# Side-chain preferences of a minibinder against ribosomal protein uL29

The target, uL29, is a small protein of the large ribosomal subunit. The site considered here is mostly helical, with many arginines and lysines surrounding a hydrophobic patch of leucines and isoleucines. All structures and outcomes are computed, not measured: the effect of each substitution is inferred from a predicted interface.

Target sequence: MALLKSKQLKNLSVDELKNKLKELRLELFKERSAVEMRRIGKNTKRIRDLRKNIARILTVLREKGIHA

Starting binder, 88 residues: DEVDEAVEIYKKVEKKIPELKEKYPISDEELREKFEFFVSFEPEGEEKEDEYIIAIYHVLAVLESETGEDLDDIIDEAEDLVIEIINQ

Predicted starting complex, target first:
Amino acid sequence: MALLKSKQLKNLSVDELKNKLKELRLELFKERSAVEMRRIGKNTKRIRDLRKNIARILTVLREKGIHA
Amino acid sequence: DEVDEAVEIYKKVEKKIPELKEKYPISDEELREKFEFFVSFEPEGEEKEDEYIIAIYHVLAVLESETGEDLDDIIDEAEDLVIEIINQ
Repeated sequence: MALLKSKQLKNLSVDELKNKLKELRLELFKERSAVEMRRIGKNTKRIRDLRKNIARILTVLREKGIHA
Repeated sequence: DEVDEAVEIYKKVEKKIPELKEKYPISDEELREKFEFFVSFEPEGEEKEDEYIIAIYHVLAVLESETGEDLDDIIDEAEDLVIEIINQ
């Protein structure tokens, strides 16, 4: 998963952003669970990238005036 | 409450990264508003560490969007500080 910049995300619809957010949160949960289960720090950069992308999606949703 | 804790963590990060306060000053009211928005989208679960890290990233991403500047280095430094703070 590459880093997503807010400029690129602004072109997505609200529905696309919510779907992307759901996907990234699931991926983060899976990555965290795999690290905890195995006690091996794999995909540490992936976890950081997932956290950053989630935060940027939330920022774009805030700019569009969307609430949960 | 979670918003109060997130504000305190952000303030500690801000003290450790002077560039953040100098270049990107934010009022307490605005900071709280950004964290309140984040909590409204927070998933149910046991992701407290991720919760605080992503909350700080959310505030920084808003600043990144408003200024057009790349804050990846500050974001990376802030994550290390947040992890240190919440594990004390």

All substitutions are in the binder, and target residues are marked as such. Each mutant is built from and compared with the baseline, the best design so far. Only beneficial mutants are carried forward.

## 1. Positions 43 and 50

Glutamine in place of Pro43, with serine in place of Asp50, is predicted to be neutral. Loop residue 43 largely withdraws from target Arg25. In helix 4, serine trades packing against target Leu28 and salt bridges to target Arg32 and Arg51 for a hydrogen bond to the latter, so those bridges appear dispensable here.

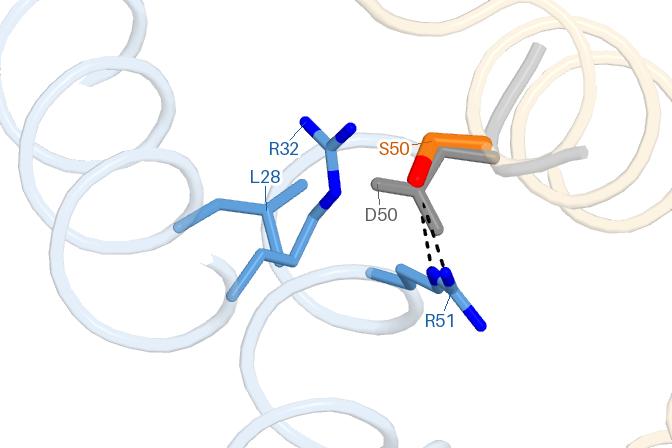
Serine (orange) in place of Asp50 (gray), with target Leu28, Arg32 and Arg51 in blue. Here and below, any dashes link polar atoms that lie close in one sampled model; the text counts only contacts that most of the models share.

## 2. Positions 37 and 38

Arginine in place of Phe37 and leucine in place of Phe38 are together predicted to be deleterious. These helix 3 rings normally cover target Arg62, His67 and Leu58. Neither replacement can be placed reliably, though repulsion between the new arginine and target Arg62 is plausible.

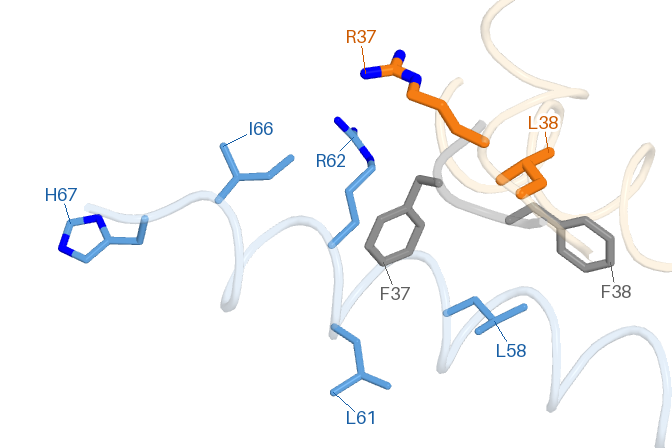
Arginine and leucine in place of Phe37 and Phe38, near target Leu58, Arg62 and His67.

## 3. Positions 57 and 62

With glutamate in place of Tyr57 and isoleucine in place of Val62, the mutant is predicted to be beneficial and becomes the baseline. In helix 4, tyrosine's packing against target Arg51 and Lys52 gives way to a hydrogen bond to that lysine's backbone. The larger Ile62 retains target Thr59 and also reaches target Arg62. Either complementary charge or added packing could be responsible.

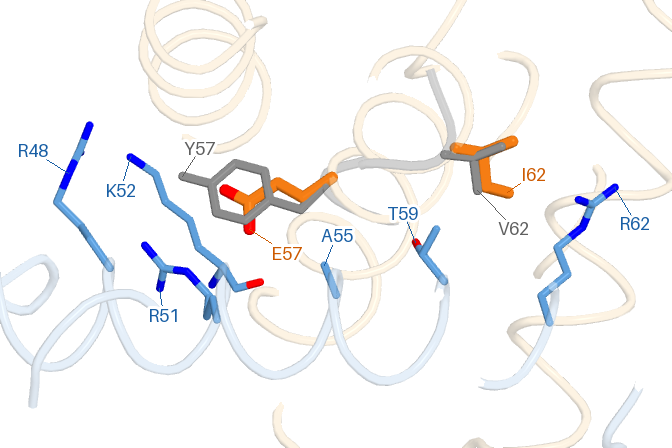
Glutamate and isoleucine in place of Tyr57 and Val62, near target Arg51, Lys52, Thr59 and Arg62.

## 4. Positions 37 and 80

A deleterious effect is predicted for aspartate in place of Phe37 with tryptophan in place of Asp80. Asp37 replaces aromatic packing with a salt bridge to target Arg62. In helix 5, Trp80 forfeits the bridge to target Arg48 and finds no stable partner. Binder residues 41, 57 and 62 also lose contacts.

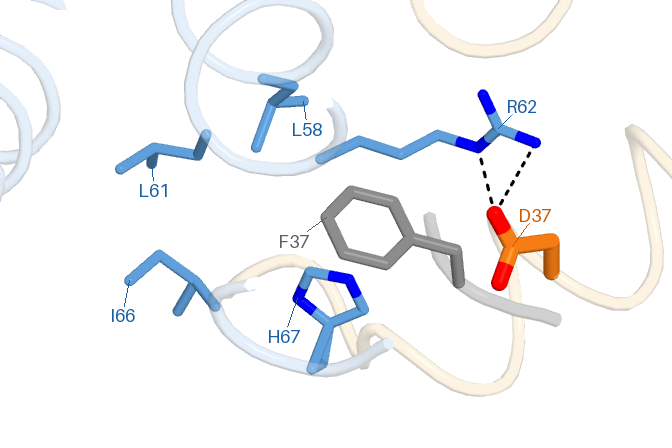
Aspartate in place of Phe37, beside target Arg62 and His67.

## 5. Positions 37 and 57

Aspartate in place of Phe37, now with tyrosine in place of Glu57, is predicted to be strongly deleterious. Asp37 again pairs with target Arg62, while Tyr57 exchanges the backbone hydrogen bond for packing against target Arg51, Lys52 and Ala55. Both Asp37 mutants suggest, without isolating it, that a salt bridge poorly replaces the ring.

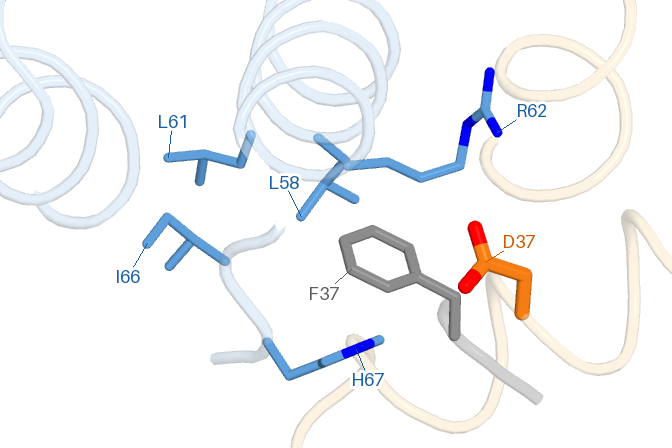
Aspartate in place of Phe37, among target Leu58, Arg62 and His67.

## 6. Positions 58 and 72

For leucine in place of His58 and tyrosine in place of Asp72, the prediction is strongly deleterious. In the baseline, His58 of helix 4 lies against target Leu58, Thr59 and Arg62 and hydrogen-bonds to the threonine, while Asp72 of helix 5 pairs with target Lys5 and Arg56. The mutant's geometry is uncertain, but leucine's side chain cannot hydrogen-bond and tyrosine lacks the charge.

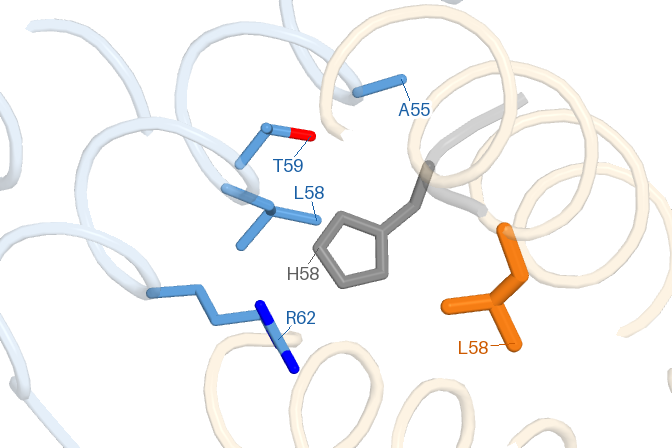
Leucine in place of His58, overlaid on the baseline pose near target Leu58, Thr59 and Arg62.

## 7. Positions 41 and 79

Combining isoleucine in place of Phe41 with alanine in place of Glu79 is predicted to be strongly deleterious. Phe41 of helix 3 ordinarily nestles among target Leu58, Leu61, Ile66, His67 and Ala68, and Glu79 of helix 5 bridges to target Arg48 and Arg51. Lost bulk or lost charge may matter, but neither new residue is dependably positioned.

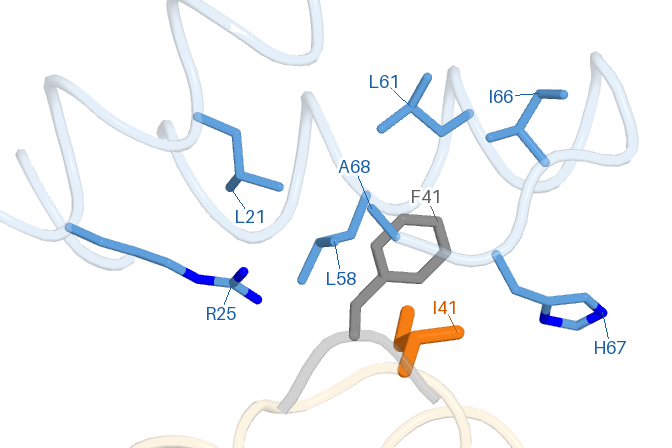
Isoleucine in place of Phe41, among target Leu58, Leu61 and Ile66.

## 8. Positions 54 and 57

Methionine in place of Ile54, with alanine in place of Glu57, has a strongly deleterious predicted effect. Methionine loses isoleucine's packing from helix 4 against target Arg51, Ile54 and Ala55, and Ala57 merely grazes target Ala55. The binder shifts, and Phe41 leaves target Ile66, His67 and Ala68. The branched isoleucine may help seat the helix.

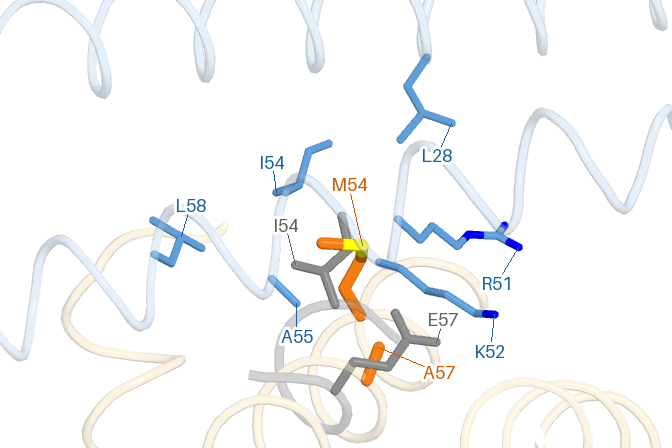
Methionine and alanine in place of binder Ile54 and Glu57, facing target Arg51, Lys52, Ile54 and Ala55.

## 9. Positions 41 and 50

Aspartate in place of Phe41 and serine in place of Asp50 are predicted to be deleterious. Asp41 retains only target Ala68, and Ser50 again hydrogen-bonds to target Arg51. Since serine is tolerated in mutant 1, the likelier cause is a small, charged side chain facing hydrophobic surface.

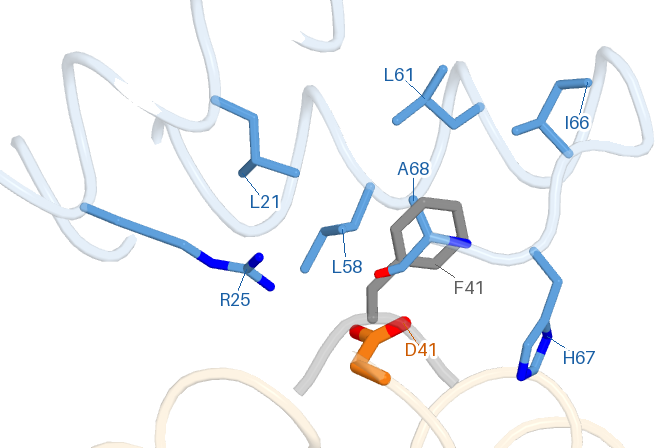
Aspartate in place of Phe41, near target Leu58, Leu61, Ile66 and Ala68.

## 10. Positions 57 and 64

Aspartate in place of both Glu57 and Glu64 is predicted to be strongly deleterious. These helix 4 glutamates engage the backbone of target Lys52 and the charge of target Arg56, respectively. Aspartate preserves charge but shortens reach, a possible explanation that the poorly defined mutant structure cannot confirm.

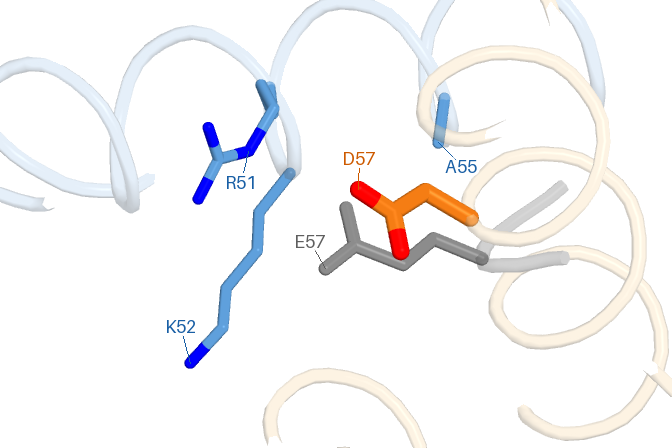
Aspartate in place of Glu57, overlaid on the baseline pose near target Arg51, Lys52 and Ala55.

## 11. Positions 50 and 79

A strongly deleterious outcome is predicted for serine in place of Asp50 with glutamine in place of Glu79. Both acids form salt bridges to target Arg51, with Asp50 also engaging target Arg32 and Glu79 target Arg48. The new contacts are uncertain, but removing both charges may leave this basic cluster poorly compensated.

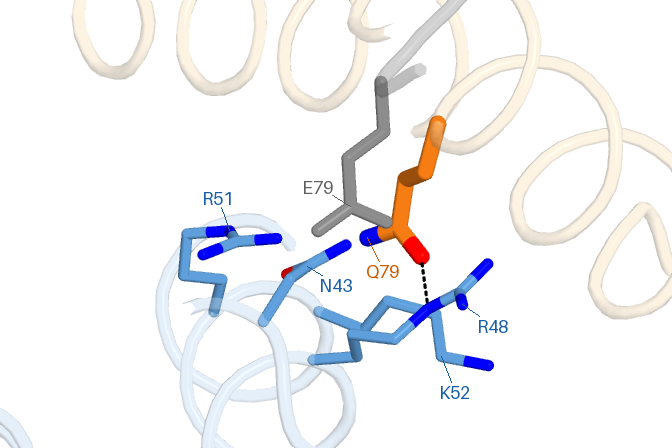
Glutamine in place of Glu79, beside target Arg48 and Arg51.

## 12. Positions 46 and 75

Tyrosine in place of Glu46 and methionine in place of Ile75 are predicted to be beneficial, and both enter the baseline. Loop residue 46, previously in marginal contact, now rests against target Leu28 and Phe29. In helix 5, Met75 keeps target Lys52 and adds target Arg56. The broader packing apparently outweighs lost polar contacts at binder Phe41 and Glu49.

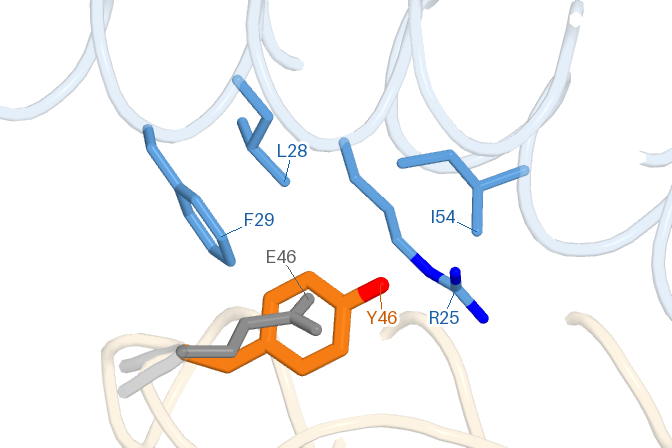
Tyrosine in place of Glu46, near target Arg25, Leu28 and Phe29.

## 13. Positions 37 and 50

The mutant with alanine in place of Phe37 and tyrosine in place of Asp50 is predicted to be deleterious. Ring packing against target Arg62 becomes a backbone hydrogen bond, and Tyr50 touches target Lys42 and Arg51 without aspartate's salt bridges. Binder Phe38 also loses target Leu58, and gains elsewhere seem insufficient.

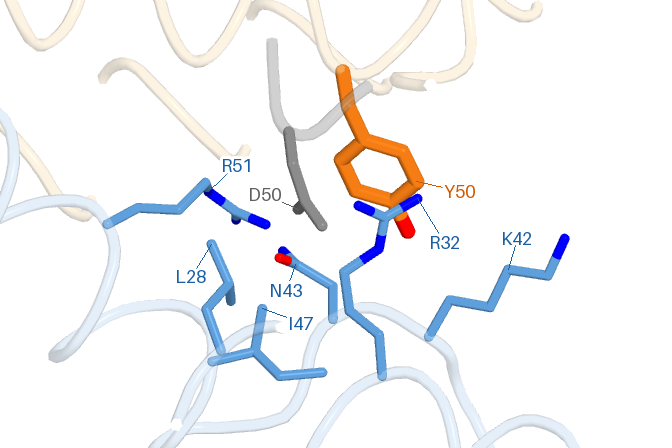
Tyrosine in place of Asp50, near target Arg32, Lys42 and Arg51.

## 14. Positions 53 and 58

Tyrosine in place of Ile53, with methionine in place of His58, is predicted to be strongly deleterious. Residue 53 in helix 4 still contacts target Arg51. Met58 keeps target Leu58 and a backbone hydrogen bond to target Thr59, but loses the side-chain hydrogen bond and the packing against target Thr59 and Arg62, making it the likelier cause.

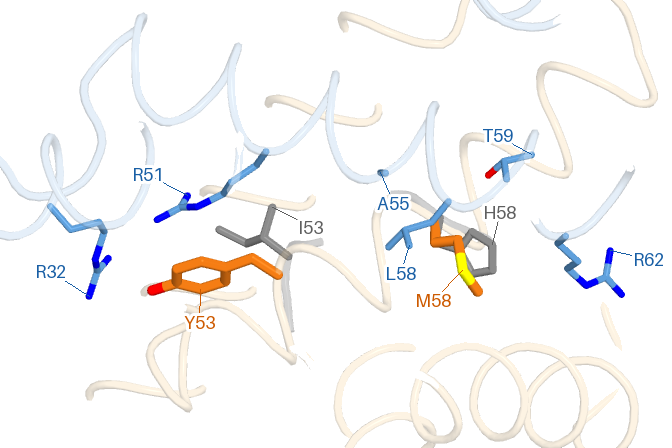
Methionine and tyrosine in place of His58 and Ile53, near target Arg51, Leu58, Thr59 and Arg62.

## 15. Positions 41 and 57

The predicted effect of isoleucine in place of Phe41 and phenylalanine in place of Glu57 is neutral. Ile41 keeps only target Leu58 from the hydrophobic patch and gains a backbone hydrogen bond to target Arg25. Phe57 trades its hydrogen bond for packing along target Arg51 and Lys52. The substitutions may each be tolerated or may offset one another.

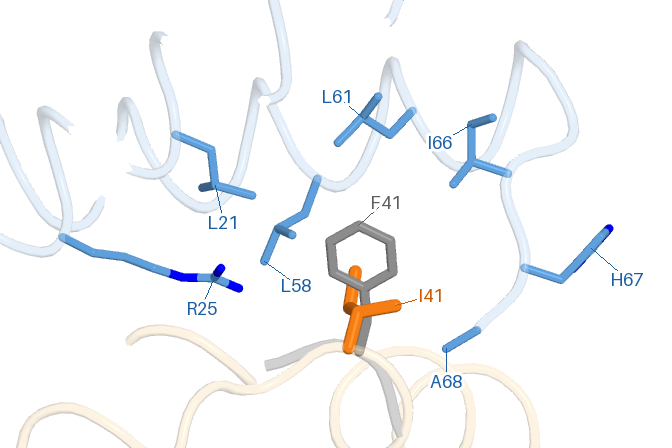
Isoleucine in place of Phe41, near target Arg25, Leu58 and Leu61.

## 16. Positions 34 and 45

Valine in place of Lys34 and glutamate in place of Gly45 are predicted to be neutral. Valine removes a helix 3 positive charge near target Arg62, while loop residue 45 only brushes target Phe29 in either form. Relieving the apparent repulsion brings no evident gain in this pairing.

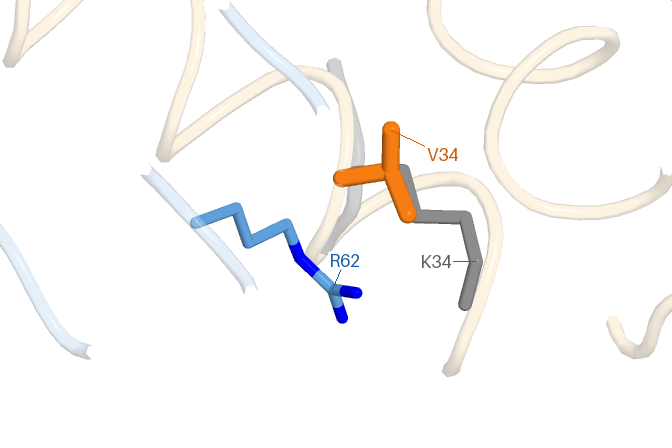
Valine in place of Lys34, beside target Arg62.

## 17. Positions 1 and 57

Methionine in place of Asp1, with asparagine in place of Glu57, is predicted to be beneficial, and both are retained. The terminal residue has no lasting target contact before or after. Asn57 gives up the backbone hydrogen bond and only skims target Arg51, Lys52 and Ala55. These contacts do not explain the improvement.

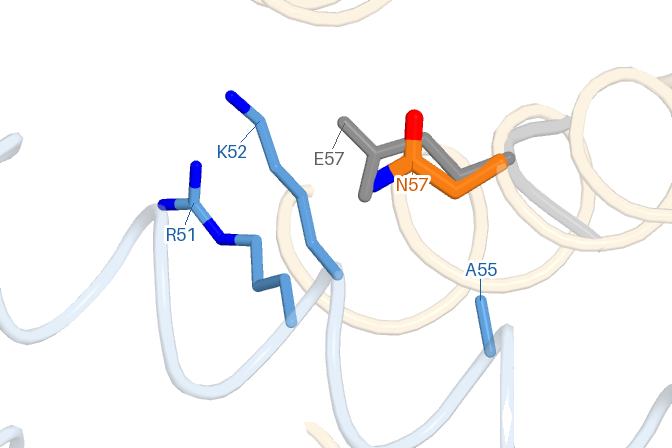
Asparagine in place of Glu57, near target Arg51, Lys52 and Ala55.

## What the predictions favor

Mutant 17 is the best design overall and is predicted to be far better than the start. It carries Met1, Tyr46, Asn57, Ile62 and Met75.

Final binder: MEVDEAVEIYKKVEKKIPELKEKYPISDEELREKFEFFVSFEPEGYEKEDEYIIAINHVLAILESETGEDLDDIMDEAEDLVIEIINQ

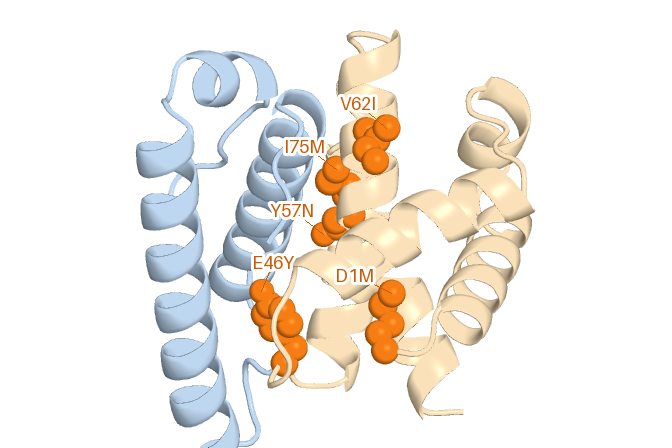
The final complex, with the target pale blue, the binder pale orange and side chains differing from the start as orange spheres.

Because substitutions come in pairs, individual preferences remain inferences. The predictions favor a hydrophobic center: phenylalanines at binder positions 37 and 38, a bulky nonpolar residue at 41, and isoleucine at 54, with His58 adding hydrogen bonds to target Thr59. Tyr46, Ile62 and Met75 extend the packing. Around this center, they favor acids at 64, 72, 79 and 80 facing target Lys5, Arg48, Arg51 and Arg56. Asp50 appears more expendable, and position 57 follows no simple rule, although asparagine features in the best design.

The predictions argue against charged or very small residues at 37, aspartate at 41, methionine at 54, nonpolar replacements for His58, shortening the acids at 57 and 64 together, and stripping negative charge from helix 5.